# Engineering an antibody Fv against glutathione peroxidase

The target is glutathione peroxidase from Comamonadaceae: MNDTTERPPLPDHLSIDPRSPHHVAAVFAHDIGIRFNDKERMDVEEYCISEGWIKVPAGKTVDRKGKPLLIKLKGKVEAFYA

The starting Fv, with its heavy chain (HC) and light chain (LC) each numbered sequentially, is: VH: QVQLQESGAGLVKPSETLSLTCGVAGGSISDSDWSWIRQPPGKGLEWIGEIQDSGTTYYNPSLKSRVTISVDTSKSQFSLKLSSVTAADTAVYYCARIGTEYSDAAYFDYWGQGTLVTVSS VL: DIQMTQSPSILSASVGDRVTITCRASQSILNFVAWYQQKPGKAPTLVIYDAWSLQSGVPSRFSGTESGTEFTLTISSLQPDDFATYYCQQTLKVPLTFGQGTKLEIK

This is the structural model for those sequences.
């Protein structure tokens, strides 16, 4: 059993973007998994458990800055260390 | 708690240039994208254009040859110039902040109070 | 350009009513819709972004939905403070465009 004192609790709201106020660098020292509506997804860039959504790339669509467009999908969210 | 305030002349003569400034308080002007929107009296909202943190600008095609938006980071201000105005340019002019979500949709989460600009002889 | 068509143009309702305002996009915009409230003589204020996300400080009686290119703003129990003009906006592509507005009036 791994020592849990080295892995901080996964937050309710987490973003991979270092510029986000929801970015928590300490959790990214570990591999993180996301389950959305009971199925694991590998493309999640931001989640909020209490509000029940994830942000994922919307195919090949780009935003007004030419970056991959992210879309919120509403549903059940679970986060865990892999 | 970003606060925006428009300023500039409220009366502009036809064929001249409308010039407005938006003062930005309670946040860093260089960390966000900024926009101008106008509303003719009794009518709906029209997006004028935006200036991004990179300096890139986008303008409404209906206005684009007449619009300039710029930023002065040292004064925490961004500005609008609209050249060759006519009575059709009479409107309340708003400055606004574009929301700061990752992979930005362009919605306006903070607005100035608005300033009426009348184009009249 | 993406056109946003609101309906109805005017909506008369009483305090306590459930009201729904509809906005239709001329092409697919995924969930990239915002809703604004504007009172006479005041700037618009953001109510909903990303079709269903509630802006901070907005009462929970406001909600938004998306179905294809049709978007709704619903007020579940109308309060006196809610009588205003409402605008939708597509947030996806420049030129950014607004619906023509819905005036919500007291019956």
């Amino acid at each position: 059993m791994n020592d849990t004192t080295e892995r901080p609790p996964l937050p309710d709201h987490l973003s991979i973007d270092p510029r986000s106020p929801h970015h928590v660098a300490a959790v990214f020292a570990h591999d993180i998994g996301i389950r959305f509506n009971d199925k694991e997804r590998m493309d999640v860039e931001e989640y909020c458990i209490s509000e029940g959504w994830i942000k994922v790339p919307a195919g090949k669509t780009v935003d007004r800055k030419g970056k991959p467009l992210l879309i919120k999908l509403k549903g059940k969210v679970e986060a865990f260390y892999a | 708690q970003v606060q925006l305030q428009e300023s500039g002349a409220g009366l502009v003569k036809p064929s001249e240039t409308l010039s407005l400034t938006c003062g930005v308080a309670g946040g860093s002007i260089s960390d966000s994208d900024w926009s101008w929107i106008r509303q003719p009296p009794g009518k709906g909202l029209e997006w004028i254009g935006e200036i991004q943190d990179s300096g890139t600008t986008y303008y409404n095609p209906s206005l684009k040859s007449r619009v300039t938006i710029s930023v002065d980071t040292s004064k925490s201000q961004f500005s609008l110039k609209l050249s060759s105005v006519t009575a059709a340019d009479t409107a309340v002019y708003y400055c606004a902040r574009i929301g700061t979500e990752y992979s930005d949709a362009a919605y306006f989460d903070y607005w100035g109070q608005g300033t009426l600009v009348t184009v009249s002889s | 350009d993406i056109q946003m068509t609101q309906s109805p143009s005017i909506l008369s309702a009483s305090v306590g009513d459930r009201v729904t305002i509809t906005c239709r996009a001329s092409q697919s915009i995924l969930n990239f819709v915002a809703w604004y409230q504007q009172k006479p003589g005041k700037a618009p204020t953001l109510v909903i972004y990303d079709a269903w996300s509630l802006q901070s400080g907005v009462p929970s009686r406001f909600s938004g939905t998306e179905s294809g290119t049709e978007f709704t703003l619903t007020i579940s129990s109308l309060q006196p403070d809610d009588f205003a003009t409402y605008y939708c906006q597509q947030t996806l592509k420049v030129p950014l465009t607004f619906g023509q507005g819905t005036k919500l009036e007291i019956k």

Nothing here has been assayed; all structures and binding effects are computed predictions.

## Charged and aromatic contacts across both chains

Variant 1 combines HC E50Q and HC Y102W, and predicted binding falls far below the baseline, initially the starting Fv. HC E50 forms a salt bridge with target R64, while HC Y102 lies against target D17, E45 and L70 and hydrogen-bonds to E45. The variant has no reliable pose, so either the lost charge or the larger ring could be responsible.

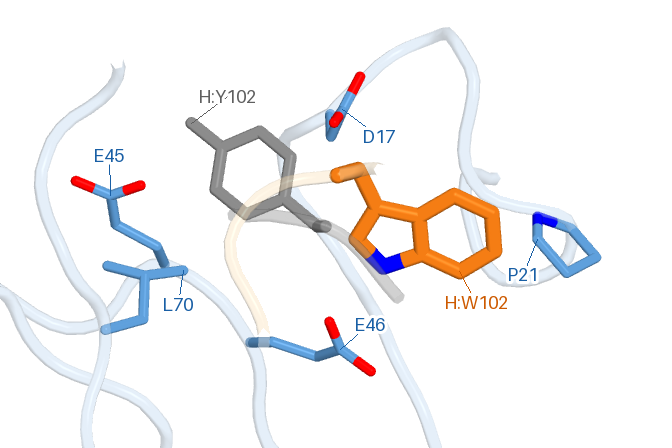
HC Y102W, with the old side chain gray, the new one orange, and target D17, P21, E45, E46 and L70 blue. Throughout, dashed lines are the polar contacts of just the one model drawn; only those that persist from model to model count as bonds in the text.

In variant 2, HC Y102L and LC W52Y make the Fv much less sticky in the prediction. Leucine removes the hydroxyl and ring of HC Y102, and tyrosine shrinks the surface that LC W52 presents to target W53, K72 and K74. The new contacts are uncertain, and the two effects cannot be separated.

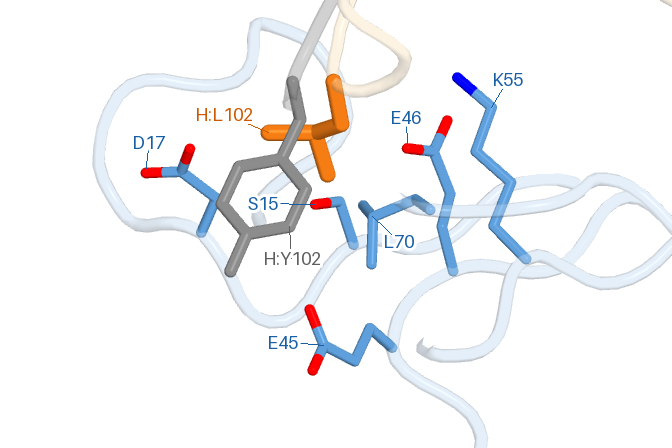
HC Y102L near target D17, E45, E46, K55 and L70.

Against the baseline, variant 3, with HC E101D and LC D50E, ranks about equally for predicted binding and is not kept. At HC 101, either acid pairs with target K55 while sitting near the like charge of target E46. The longer LC E50 retains the salt bridge to target K72 and also reaches K55, with no evident net benefit.

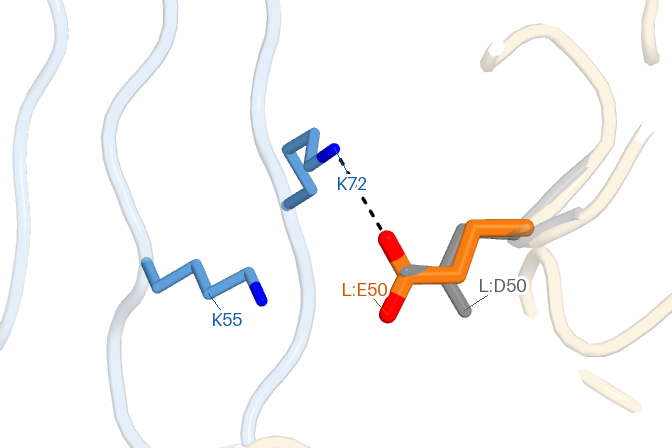
LC D50E beside target K55 and K72.

Variant 4 carries HC D33L, HC Q52D and LC N31E, and predicted binding drops sharply. In the baseline, HC D33 pairs with target R64 and K65, HC Q52 rests against K65, and LC N31 hydrogen-bonds to the backbone of target K72. Replacing an acid with leucine beside positive charges is plausibly costly, but no dependable pose emerges and any of the mutations could contribute.

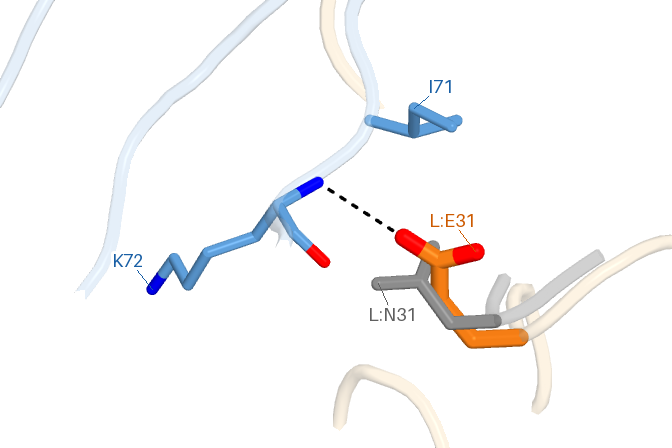
LC N31E beside target I71 and K72.

In variant 5, LC W52D alone weakens the predicted grip on the target. The tryptophan covers target W53, K72 and K74, whereas the aspartate variant cannot be placed with confidence. Although an acid might seem suited to nearby lysines, this patch appears to prefer a broad ring that can lie against their hydrocarbon stems and the target's own indole.

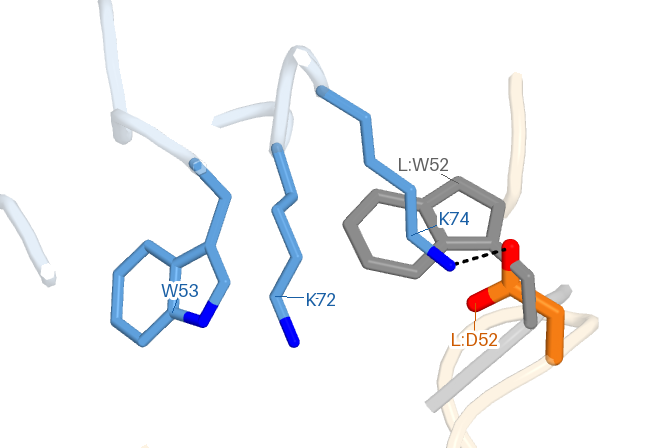
LC W52D near target W53, K72 and K74.

## The heavy chain and the target's R64–K65 loop

Compared with the baseline, variant 6, with HC Q52S and HC Y58F, ranks lower for predicted binding. The short serine only grazes target K65, and neighbouring HC D53 loses its salt bridge to that lysine. Phenylalanine lies against target R64 but lacks the tyrosine's hydrogen bond to its backbone. A looser hold on K65 may explain the decline, though neither mutation is tested alone.

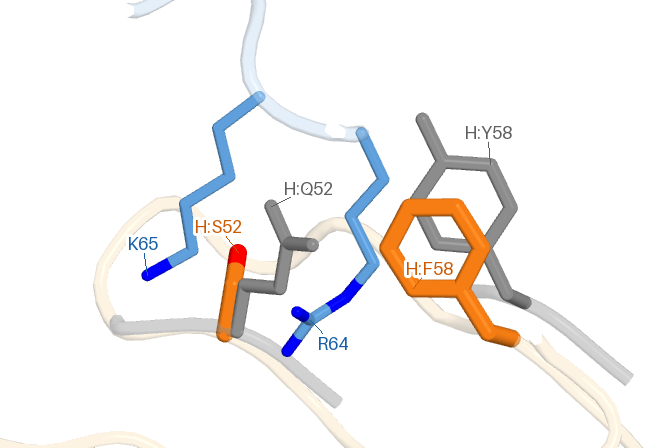
HC Y58F and HC Q52S beside target R64 and K65.

Variant 7 introduces HC Y58N, and predicted binding rises above the baseline. The tyrosine's hydrogen bond to the backbone of target R64 disappears, and asparagine makes no lasting contact in its place. The contacts do not explain the gain, but they suggest that this bond is dispensable. HC Y58N is carried forward in the new baseline.

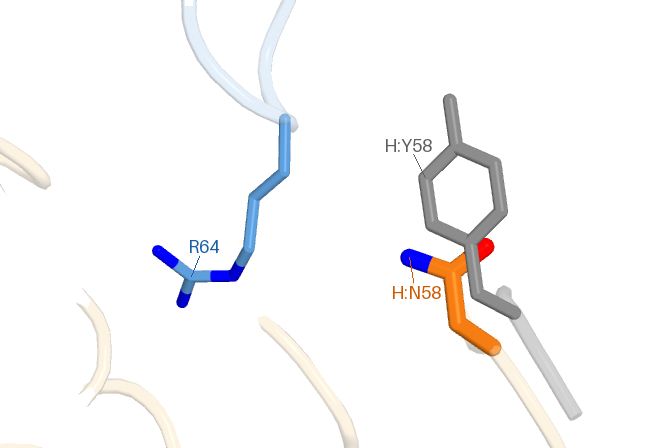
HC Y58N near target R64.

In variant 8, HC E50Q, HC D53R and LC S53I leave the Fv with far weaker predicted binding. The original residues supply salt bridges to target R64 and K65 and a hydrogen bond to target K72, respectively. No trustworthy pose results, but removing acids and adding arginine opposite a basic loop probably trades attraction for repulsion.

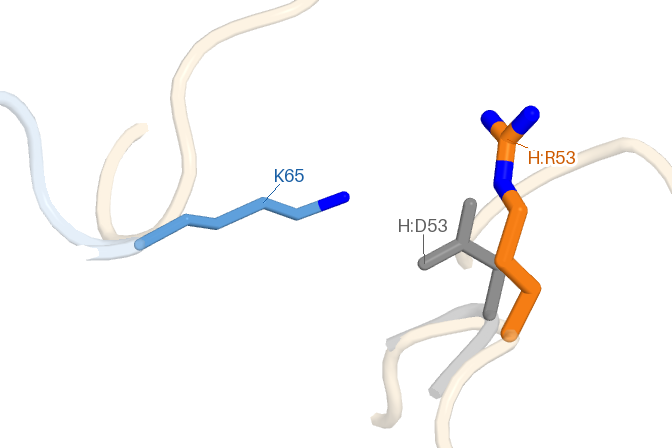
HC D53R near target K65, with the variant laid onto the earlier design's pose.

Set against the baseline, variant 9, with HC Q52L, HC S103Q and HC A105S, ranks lower for computed binding. Leucine preserves the contact with target K65. HC S103 also rests on K65 in this baseline, whereas glutamine only brushes target D63, R64 and K65; the new HC S105 gains just a glancing contact with R64. Meanwhile, HC D53 loses its salt bridge to K65 and HC A106 its contact with R64, suggesting a poorer fit around the loop.

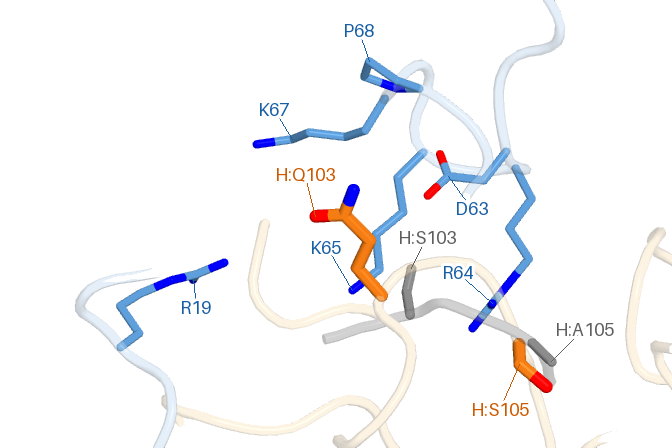
HC S103Q and HC A105S near target D63, R64, K65 and K67.

## The light chain's hydrophobic patch and CDR-H3

Variant 10 pairs LC N31W with LC L92D, and predicted binding is far below the baseline. LC N31 hydrogen-bonds to the backbone of target K72, and LC L92 sits against target L69. The variant's pose is unresolved; a bulky ring at a small polar site and a charge beside leucine are both plausible liabilities.

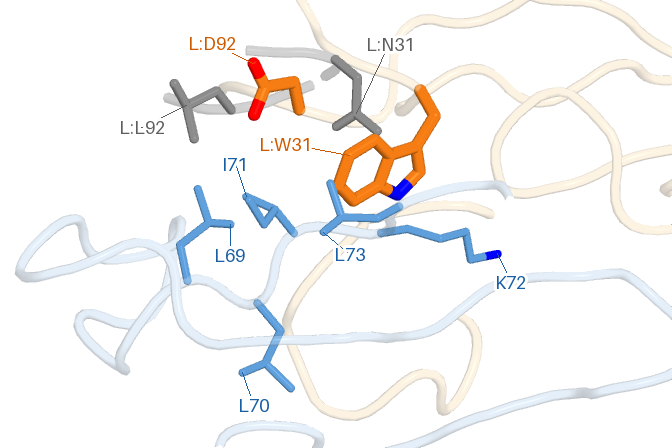
LC N31W and LC L92D along target L69, L70, I71, K72 and L73.

In variant 11, HC A105G leaves the modelled Fv about as sticky as before and is not kept. Neither alanine nor glycine contacts the target steadily. Elsewhere, HC I98 comes to rest against target R64 and HC D104 hydrogen-bonds to the backbone of target L70, so additional contacts need not improve a prediction.

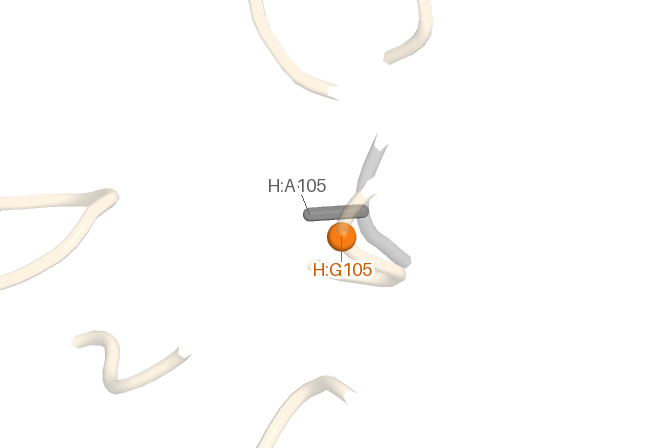
HC A105G, with no target residue close enough to be drawn.

Relative to the baseline, variant 12, with LC L30F and LC V33L, ranks higher for predicted binding. At LC 30, leucine touches only target I71, while phenylalanine spans L69 and I71. LC N31 also settles against target K72, and HC Y102 against target P21. Fuller hydrophobic coverage is a likely explanation, although LC 33, which has no stable target contact before or after, could help indirectly. Both mutations join the baseline.

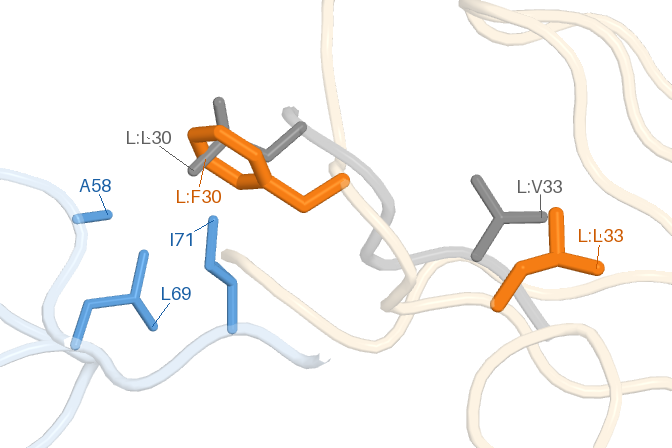
LC L30F and LC V33L with target A58, L69 and I71.

Variant 13 combines HC Q52Y and LC F30D, and predicted binding falls steeply. The tyrosine keeps contact with target K65 and adds hydrogen bonding to R64, but the aspartate leaves target L69 and scarcely reaches I71. Salt bridges from HC D33 to R64 and HC D53 to K65 vanish, as does the packing of LC N31 against target K72. These losses apparently outweigh the new hydrogen bonds.

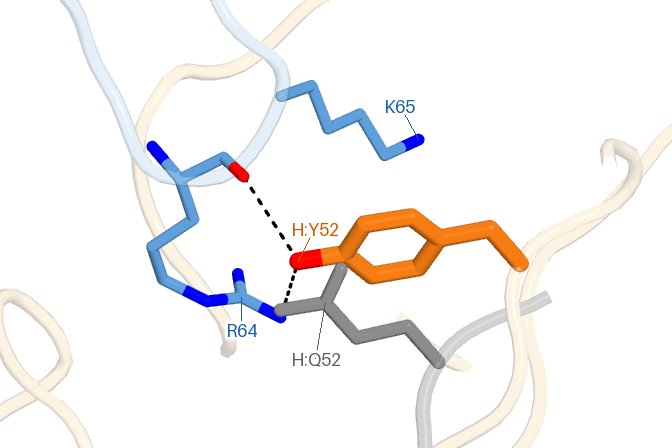
HC Q52Y beside target R64 and K65.

In variant 14, HC D104R and LC F30I make the Fv less sticky in the prediction. Arginine replaces a like-charge encounter with target D63 by a salt bridge and lies against target K67 and L70. Isoleucine, however, touches I71 without reaching L69, and LC N31 again loses its packing against K72. The lost coverage may dominate, or arginine may be unwelcome in such basic surroundings.

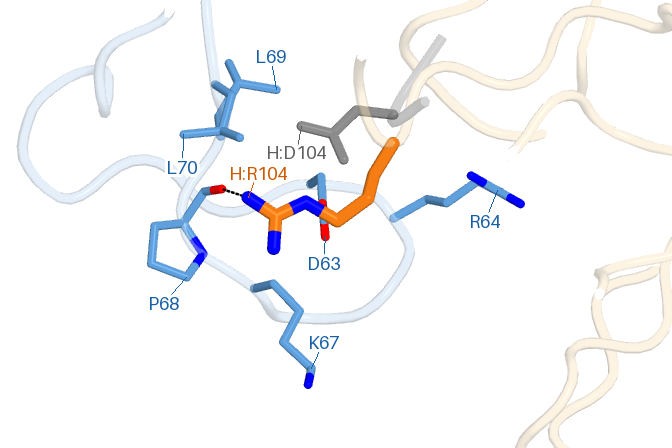
HC D104R among target D63, R64, K67, P68 and L70.

Against the baseline, variant 15, with HC Y102E, HC A105G and HC Y107E, ranks higher for predicted binding. HC Y102 lies along target R19, S20 and P21 in this baseline; glutamate instead touches and hydrogen-bonds to target H22, despite the nearby negative charge of target E46. HC D104 exchanges its contact with target D63 for a salt bridge to target K55. Glycine gives up a faint contact with target R64, and HC 107 has no consistent contact in either form. Better polar pairing may underlie the gain, but the mutations share the credit, and all are kept.

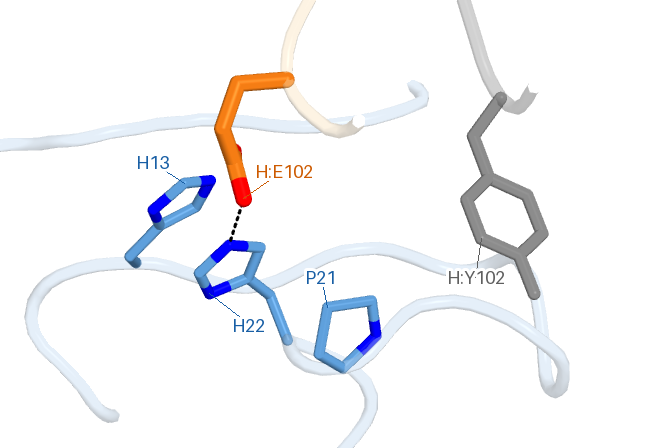
HC Y102E near target H13, P21 and H22, with the old binder laid onto the new pose.

## The whole interface

The best design carries HC Y58N, Y102E, A105G and Y107E with LC L30F and V33L, and its predicted binding is far better than that of the starting Fv, with a confidently modelled interface.

Its sequence is: VH: QVQLQESGAGLVKPSETLSLTCGVAGGSISDSDWSWIRQPPGKGLEWIGEIQDSGTTNYNPSLKSRVTISVDTSKSQFSLKLSSVTAADTAVYYCARIGTEESDGAEFDYWGQGTLVTVSS VL: DIQMTQSPSILSASVGDRVTITCRASQSIFNFLAWYQQKPGKAPTLVIYDAWSLQSGVPSRFSGTESGTEFTLTISSLQPDDFATYYCQQTLKVPLTFGQGTKLEIK

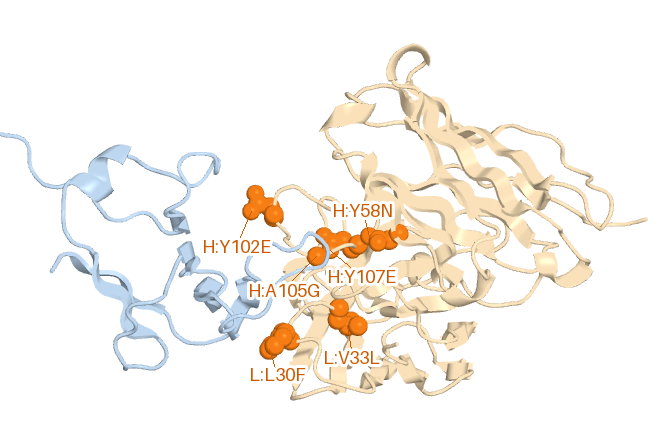
The whole final complex, with the target pale blue, the binder pale orange, and side chains that differ from the start as orange spheres.

The predictions favor acids opposite the target's basic residues: HC D33, E50 and D53 around R64 and K65, HC D104 at K55, and LC D50 at K72. HC Q52 and A106 support the basic loop. Asparagine is preferred to tyrosine at HC 58, and glutamate at HC 102 suits target H22, at least alongside its companion mutations.

On the light chain, they favor hydrophobic coverage: LC F30, F32 and L92 over the patch formed by target L69 and I71, and LC W52 across target W53, K72 and K74. The small, polar LC N31 secures the backbone of K72.

The clearest change to avoid is an acid in place of LC W52. Acids at LC 30 or 92, replacement of HC Q52, and removal of the heavy chain's salt-bridging charges also accompany weaker predicted binding, although each appears only in combination with other mutations.